# Refining an antibody against a bacterial helix-turn-helix protein

The target is a bacterial HTH cro/C1-type domain-containing protein: MITELNNKQQSKADKELAAYRLRQARIDAGYPTANHASVSFGWSIKTYLQHEEAKRPFNAETALKYSKAFKVSSVWLLGGNADV

The starting antibody Fv, with heavy (HC) and light (LC) chains each numbered sequentially, is: VH: QVQLVQSGAEVKKPGASVKVSCKASGYTFTSGAINWVRQAPGQGLEWMGNIWPYYGDTNYNEKFKNRVTMTRDTSTSTVYMELSSLRSEDTAVYYCARRRGGGLLYWGQGTLVTVSS VL: DIVMTQSPDSLAVSLGERATINCKSSQSLDFSDVDGSFLTWYQQKPGQPPKLLIYWSSTRASGVPDRFSGSGSGTDFTLTISSLQAEDVAVYYCQNLKGPPLTFGGGTKVEIK

The predicted pose of the binder on its target:
Amino acid sequence: MITELNNKQQSKADKELAAYRLRQARIDAGYPTANHASVSFGWSIKTYLQHEEAKRPFNAETALKYSKAFKVSSVWLLGGNADV
Amino acid sequence: QVQLVQSGAEVKKPGASVKVSCKASGYTFTSGAINWVRQAPGQGLEWMGNIWPYYGDTNYNEKFKNRVTMTRDTSTSTVYMELSSLRSEDTAVYYCARRRGGGLLYWGQGTLVTVSS
Amino acid sequence: DIVMTQSPDSLAVSLGERATINCKSSQSLDFSDVDGSFLTWYQQKPGQPPKLLIYWSSTRASGVPDRFSGSGSGTDFTLTISSLQAEDVAVYYCQNLKGPPLTFGGGTKVEIK
């Protein structure tokens, strides 16, 4: 019970941190809206918004895609420590 | 508290090179670009280029493309701007600045580079 | 390259009066899908680095007084200081954030009459 609740709380916090970092990386890379970025890179806006709004987590492969687009660490995007 | 601390003032002769450092703290160094902007005495601001520290990608103003190199060291959270073949017209204060959102929000204190015979 | 042209080069305004600074870009800076533009305004006082005032043509940065406002779209942009204060004496720069290059305007020096 406690371990299961802690895992659920950590997973939610990880997803929210990743969404926050994704949004900041997008804006700082010069894409003021999610639609602008999605059109520029040929992404589904619906899928992108699910990630940026923390409705769905994104995996390492997707994080690498965003990393290349916004020129930031994919580990950092996923909620990890950059520069490791 | 985001901080960008630049190396000290330099005096150079024409034809030499200068390398200015900019050490970042208070944020994740690889999370965004560092820009370089210079300002000659009594003149306006001039964008020189930027570097994205994670991959090391750069964009240079064409005016400087053959003379400027921007690099970074992620282990020290430091970016460098090197300008070669210096001329008297390169006398300026050189700033590093971090972009947040729609603008350059955090600026270093500036580094005066004087080029004189 | 996007060329940014500011006018006037200098401007003298009485305390409490309106100051208007113009910036023109050689290409549209507008966002493709919503209102807003890749146009940013800075204030610079002697011996200091520039301070961010307005981004996306009209959004005030945190801590910037209400008397500063940005407007415009396409290629024509305006920074307005609605009631000039003594501490507003500075040089003001616009910047293109659409680039690269992320070119600056030539600056407008604002003085008290």
């Amino acid at each position: 019970m406690i371990t299961e609740l802690n895992n659920k709380q950590q997973s939610k916090a990880d997803k929210e941190l990743a969404a926050y970092r994704l949004r900041q990386a997008r804006i700082d890379a010069g894409y003021p809206t999610a639609n602008h970025a999605s059109v520029s890179f040929g992404w589904s806006i619906k899928t992108y918004l699910q990630h940026e709004e923390a409705k769905r987590p994104f995996n390492a492969e997707t994080a690498l895609k965003y990393s290349k687009a916004f020129k930031v660490s994919s580990v950092w995007l996923l909620g990890g420590n950059a520069d490791v | 508290q985001v901080q960008l601390v630049q190396s000290g003032a330099e005096v150079k002769k024409p034809g030499a090179s200068v390398k200015v450092s900019c050490k970042a703290s208070g944020y994740t160094f690889t999370s965004g670009a560092i820009n370089w902007v210079r300002q000659a005495p009594g003149q306006g601001l001039e964008w020189m280029g930027n570097i994205w520290p994670y991959y090391g990608d750069t964009n240079y103003n064409e005016k400087f493309k053959n003379r400027v190199t921007m690099t970074r060291d992620t282990s020290t959270s430091t970016v460098y701007m090197e300008l070669s073949s210096l001329r008297s017209e390169d006398t300026a204060v050189y700033y590093c600045a971090r972009r947040r959102g729609g603008g350059l929000l955090y600026w270093g204190q500036g580094t005066l580079v004087t080029v004189s015979s | 390259d996007i060329v940014m042209t500011q006018s006037p080069d200098s401007l003298a305004v009485s305390l409490g009066e309106r100051a208007t600074i113009n910036c023109k870009s050689s290409q549209s800076l507008d966002f493709s899908d919503v209102d807003g533009s890749f146009l940013t305004w800075y204030q610079q006082k002697p011996g200091q680095p520039p301070k961010l005032l307005i981004y996306w043509s009209s959004t005030r940065a945190s801590g910037v007084p209400d008397r500063f406002s940005g407007s415009g779209s396409g290629t024509d942009f305006t920074l307005t200081i609605s009631s000039l204060q003594a501490e507003d004496v500075a040089v003001y720069y616009c910047q293109n954030l659409k680039g690269p290059p992320l070119t600056f305007g030539g600056g407008t020096k604002v003085e008290i009459k």

Every structure and outcome here is computed rather than measured.

## 1. LC position 38

How does changing LC phenylalanine 38 to tyrosine affect the bound state? It is predicted to stabilise it, and this variant becomes the running best.

In CDR-L1, Phe38 rests against target Pro32 and His36. Tyrosine keeps the proline contact and hydrogen bonds to His36 and the target's Gly30 backbone. The added hydroxyl probably helps by reaching polar partners while the ring keeps packing.

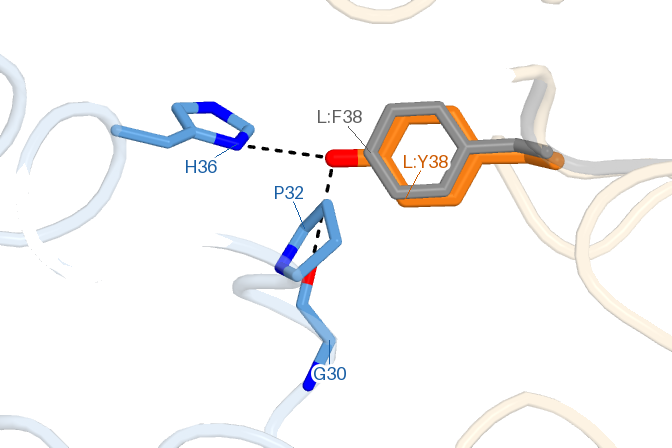
LC phenylalanine 38 to tyrosine, with the old side chain gray, the new one orange and target Gly30, Pro32 and His36 blue. The close-ups each come from a single predicted structure, whose polar contacts are dashed; only those that persist from model to model count as bonds in the text.

## 2. HC 31, LC 31 and LC 32

Take HC serine 31 to asparagine, LC phenylalanine 31 to serine and LC serine 32 to arginine: gain, loss or wash? A large predicted loss.

In the running best, HC Ser31 (CDR-H1) touches target Trp76. In CDR-L1, Phe31 covers target Pro32 and Ser32 grazes His36. The variant has no reliable pose, so losing the ring against the proline is only one possible cause.

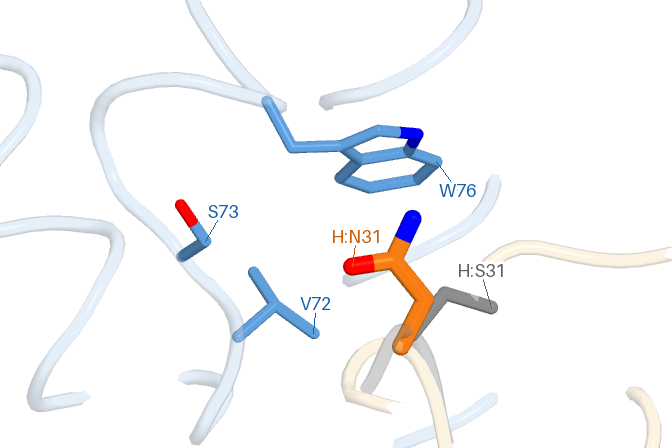
HC serine 31 to asparagine, overlaid on the earlier pose near target Val72, Ser73 and Trp76.

## 3. HC 55, LC 32 and LC 38

Do HC tyrosine 55 to arginine, LC serine 32 to threonine and LC tyrosine 38 to histidine reduce affinity? Yes, predicted affinity falls sharply.

HC Tyr55 (CDR-H2) hydrogen bonds to target Ser67 and lies against Lys68 and Lys71, where a positive arginine might be repelled. LC Tyr38 is replaced too, however, and without a trustworthy pose the effects cannot be separated.

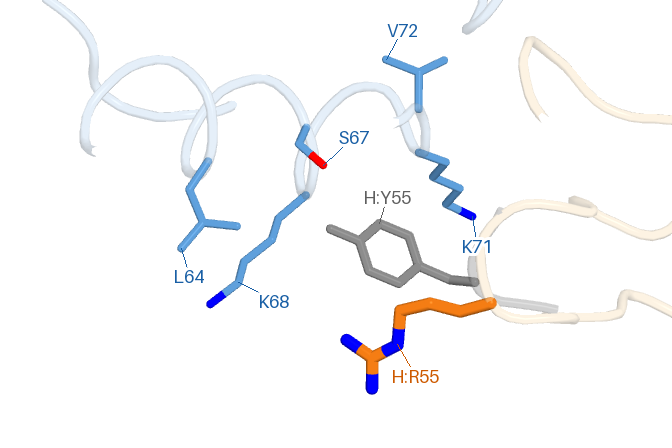
HC tyrosine 55 to arginine, overlaid on the earlier pose near target Ser67, Lys68 and Lys71.

## 4. HC 52, HC 54 and LC 33

Would a variant with HC tryptophan 52 to phenylalanine, HC tyrosine 54 to asparagine and LC aspartate 33 to tyrosine bind better or worse than the running best? Far worse, by prediction.

In CDR-H2, Trp52 meets target Ala29 and Lys71, while Tyr54 meets Val72 and Ser73. LC Asp33 (CDR-L1) hydrogen bonds to target Thr33, Asn35 and the His36 backbone. No convincing pose emerges, perhaps because packing and polar contacts are disturbed together.

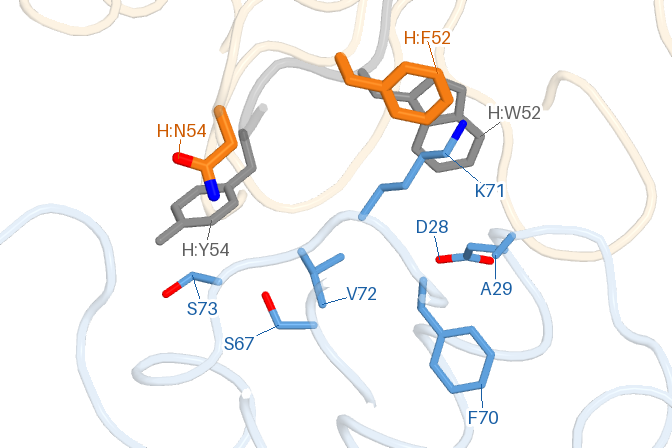
HC tyrosine 54 to asparagine and tryptophan 52 to phenylalanine, overlaid on the earlier pose near target Ala29, Lys71, Val72 and Ser73.

## 5. HC 54 and LC 102

What do HC tyrosine 54 to histidine and LC leucine 102 to histidine do to the bound state? They stabilise it in the prediction, and both are carried forward.

HC His54 preserves the packing on target Val72 and Ser73, and HC Thr30 gains a backbone-to-backbone hydrogen bond with Ser73. The smaller ring may let the loops settle closer. LC position 102 (CDR-L3) has no lasting target contact either way, but an indirect contribution remains possible.

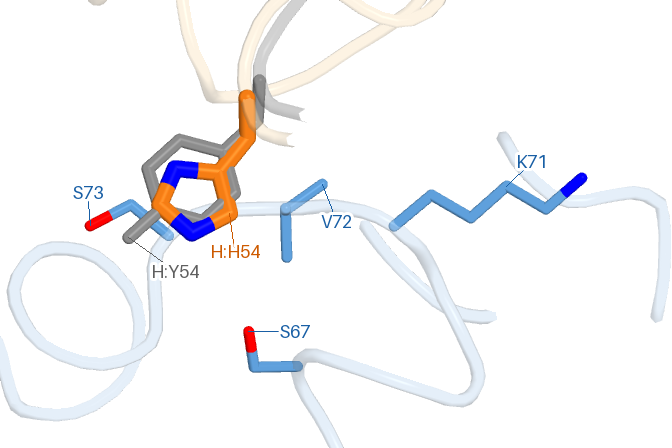
HC tyrosine 54 to histidine beside target Val72 and Ser73.

## 6. HC 31 and LC 33

Are HC serine 31 to tyrosine and LC aspartate 33 to tyrosine a gain, a loss or a wash? A predicted loss.

HC Tyr31 reaches beyond target Trp76 to Gln24, Ala25, Asp28 and Val72, hydrogen bonding to Asp28 and the Gln24 backbone. LC Tyr33, however, trades hydrogen bonds with target Thr33 and Asn35 for packing on Asn35, His36 and Val39. HC Thr30 also loses its Ser73 bond, and HC Tyr55 its packing on Ser67. The added surface apparently fails to repay these losses.

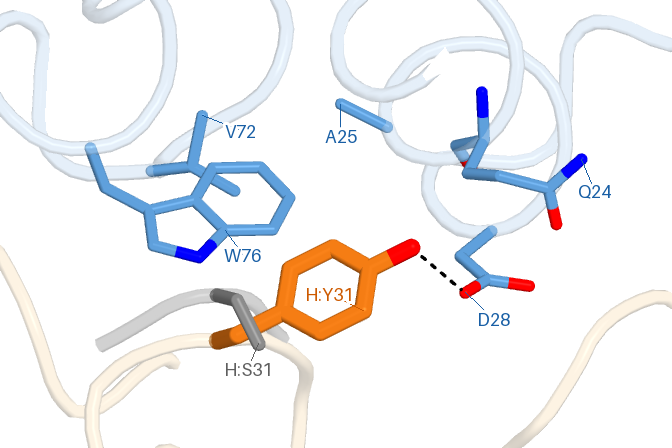
HC serine 31 to tyrosine among target Gln24, Ala25, Asp28, Val72 and Trp76.

## 7. HC 28, LC 32 and LC 38

Does affinity drop with HC threonine 28 to lysine, LC serine 32 to alanine and LC tyrosine 38 to alanine? Yes, a steep drop is predicted.

HC Thr28 (CDR-H1) sits against target Trp76. Alanine at LC 38 removes both the ring on target Pro32 and the hydroxyl near Gly30. That is a plausible cause, though the pose is too uncertain to confirm it.

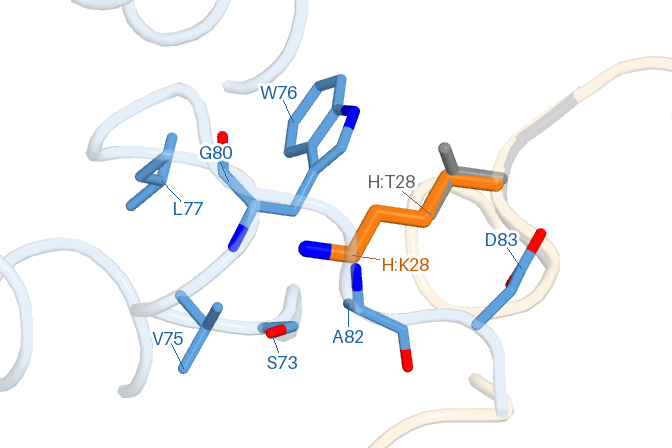
HC threonine 28 to lysine, overlaid on the earlier pose near target Trp76 and Asp83.

## 8. HC 101 and LC 33

With HC glycine 101 to serine and LC aspartate 33 to serine, is binding better or worse than in the running best? It is predicted to be worse.

HC position 101 (CDR-H3) keeps its backbone hydrogen bond to target Asp28. LC Ser33 merely brushes target Asn35, losing the aspartate's bonds to it and Thr33. This points toward a need for the carboxylate, although neither change is tested alone.

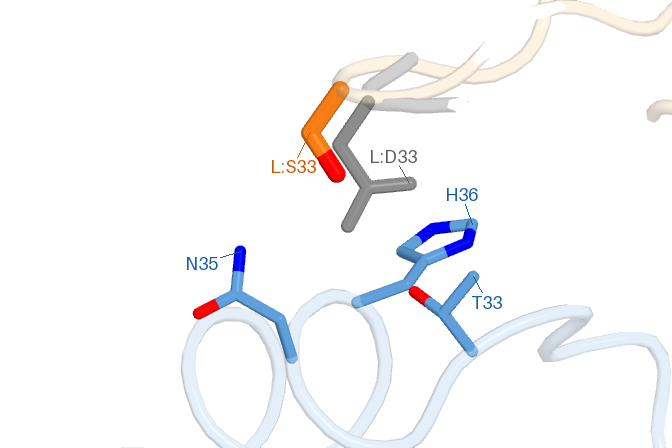
LC aspartate 33 to serine near target Thr33, Asn35 and His36.

## 9. HC 28, 30 and 55

How does the bound state respond to HC threonine 28 to aspartate, threonine 30 to asparagine and tyrosine 55 to glycine? It is strongly destabilised in the model.

The threonines contact target Trp76 and Ser73, respectively. Aspartate could bring unwelcome charge near target Asp83, and glycine leaves no side chain for Ser67 and the neighbouring lysines. With no dependable pose, both explanations are tentative.

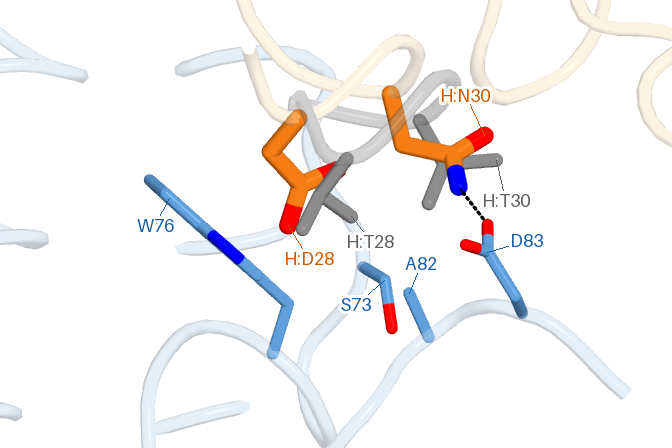
HC threonine 30 to asparagine and threonine 28 to aspartate near target Ser73, Trp76 and Asp83.

## 10. HC position 56

Is HC glycine 56 to alanine a gain, a loss or a wash? A predicted wash, so the running best stays.

Neither residue at this CDR-H2 position holds a target contact. Elsewhere, HC Arg99 and LC Asp33 gain hydrogen bonds to the target backbone at Asp28 and His36, respectively, without evident benefit.

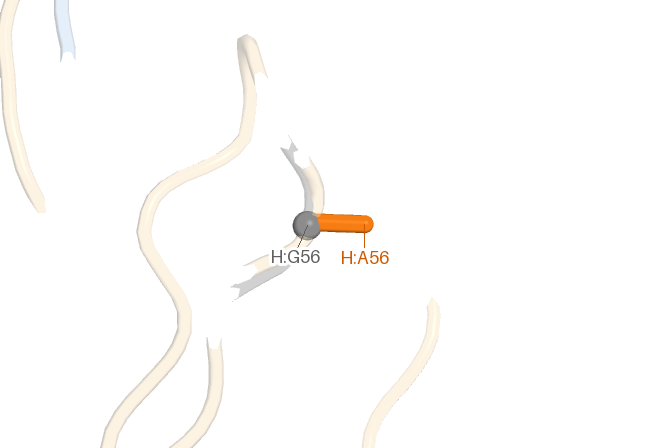
HC glycine 56 to alanine, with no target residue close enough to draw.

## 11. HC 29 and LC 97

Do HC phenylalanine 29 to leucine and LC leucine 97 to methionine lower affinity? No, they raise predicted affinity, and both are kept.

HC position 29 (CDR-H1) loses a backbone hydrogen bond to target Asp83, and LC position 97 (CDR-L3) has no persistent contact before or after. LC Asp33 gains a bond to the target's His36 backbone, but that also appears in variant 10, so the contacts do not explain the improvement.

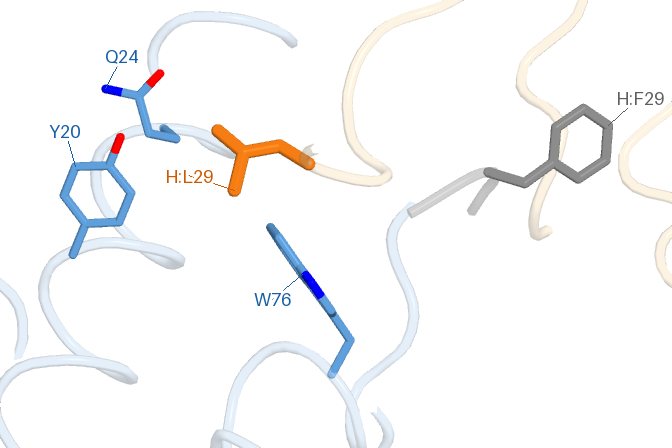
HC phenylalanine 29 to leucine near target Tyr20, Gln24 and Trp76, with the old binder overlaid on the new pose.

## 12. LC position 31

Would LC phenylalanine 31 to glutamine bind better or worse than the running best? The prediction is far worse.

Glutamine leaves target Pro32 for His36. LC Val34 shifts from target Thr33 to Pro32 and His36, and LC Asp33 loses its bond to the His36 backbone. This single change suggests that the aromatic ring, well suited to proline's nonpolar face, also positions CDR-L1.

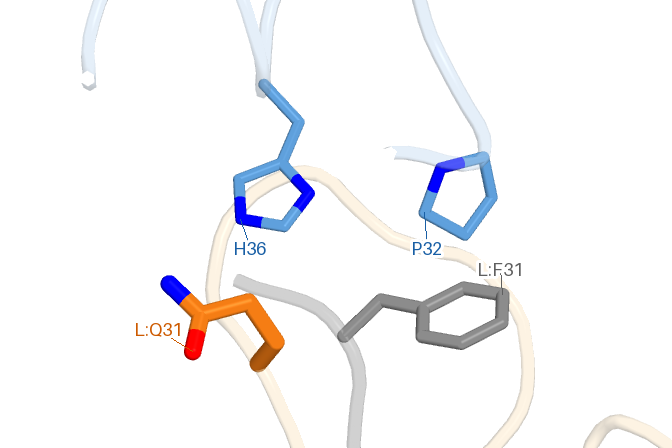
LC phenylalanine 31 to glutamine beside target Pro32 and His36.

## 13. HC 56, HC 101 and LC 101

What happens to the bound state with HC glycine 56 to alanine, HC glycine 101 to isoleucine and LC proline 101 to aspartate? It is predicted to be stabilised, and all three enter the running best.

HC Ile101 retains the backbone bond to target Asp28 and adds hydrophobic contact with Ile27. HC Arg100 gains packing on Asp28 but loses its hydrogen bond to Gln24, and HC Asp57 loses its salt bridge to Lys71. HC Ala56 and LC Asp101 (CDR-L3) hold no target contact, making the isoleucine the likeliest contributor, though it is not isolated.

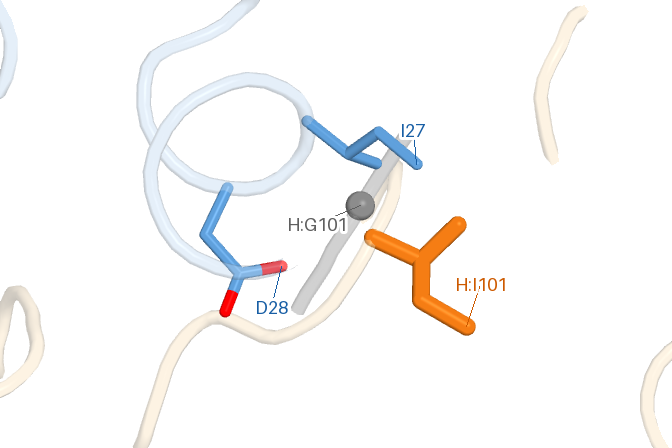
HC glycine 101 to isoleucine beside target Ile27 and Asp28.

## 14. HC 28, HC 30 and LC 31

Consider HC threonine 28 to glycine, HC threonine 30 to glutamate and LC phenylalanine 31 to leucine: gain, loss or wash? A heavy predicted loss.

The variant cannot be placed with confidence. Glycine removes the side chain against target Trp76, glutamate may repel Asp83 where threonine hydrogen bonds to it, and leucine replaces the flat ring on Pro32. Any of these could matter.

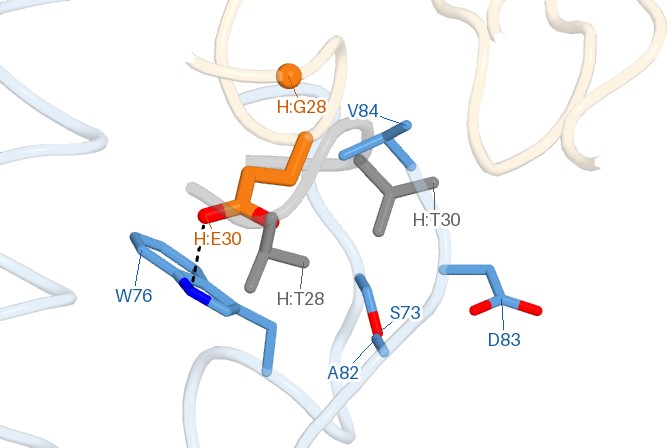
HC threonine 30 to glutamate and threonine 28 to glycine near target Ser73, Trp76 and Asp83.

## 15. HC 29 and 101

Do HC leucine 29 to phenylalanine and isoleucine 101 to glycine reduce affinity? Yes, in the prediction, so neither is kept.

Both positions retain their backbone bonds, to target Asp83 and Asp28, respectively. Position 101 loses its contact with target Ile27, and HC Arg100 stops packing on Gln24 and Asp28. This fits a role for the isoleucine, though Leu29 may share the credit.

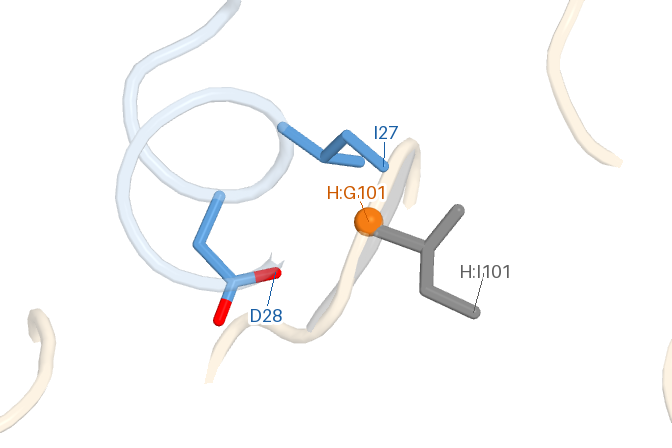
HC isoleucine 101 to glycine beside target Ile27 and Asp28.

## What the target wants

Variant 13 is the best overall, with a confidently modelled interface and far better predicted binding than the start: VH: QVQLVQSGAEVKKPGASVKVSCKASGYTLTSGAINWVRQAPGQGLEWMGNIWPHYADTNYNEKFKNRVTMTRDTSTSTVYMELSSLRSEDTAVYYCARRRIGGLLYWGQGTLVTVSS VL: DIVMTQSPDSLAVSLGERATINCKSSQSLDFSDVDGSYLTWYQQKPGQPPKLLIYWSSTRASGVPDRFSGSGSGTDFTLTISSLQAEDVAVYYCQNMKGPDHTFGGGTKVEIK

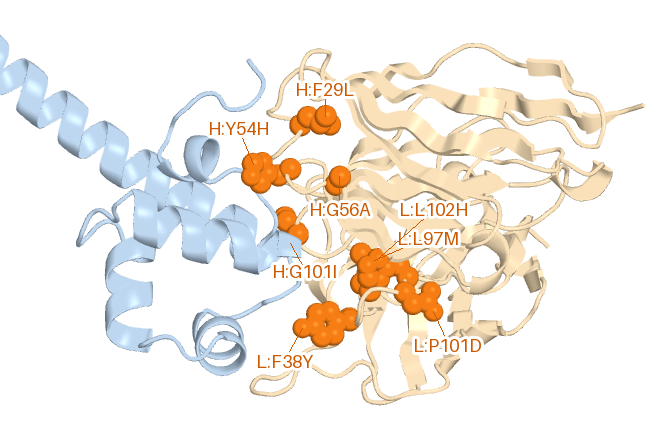
The final complex, with the target pale blue, the binder pale orange and side chains that differ from the start as orange spheres.

Around the target's Gly30–Pro32 loop, the predictions favor aromatic side chains. LC Phe31 and Tyr38 have the clearest support, with the tyrosine also bonding to the Gly30 backbone, and LC Trp56 packs alongside. Target Thr33, Asn35 and His36 appear to suit the hydrogen bonding of LC Asp33.

On the helix carrying target Ile27 and Asp28, they favor hydrophobic HC Ile101 beside the salt bridge from HC Arg100. The stretch from target Ser67 to Ser73 takes rings at HC Trp52, His54 and Tyr55, while target Trp76 and Asp83 take small, neutral polar residues at HC 28, 30 and 31.

Above all, the predictions argue against losing the ring at LC 31. More tentatively, since these changes come in combination, they disfavor replacing LC Asp33, LC Tyr38 or HC Tyr55, putting acids near target Asp83, and adding bulk at the expense of existing hydrogen bonds.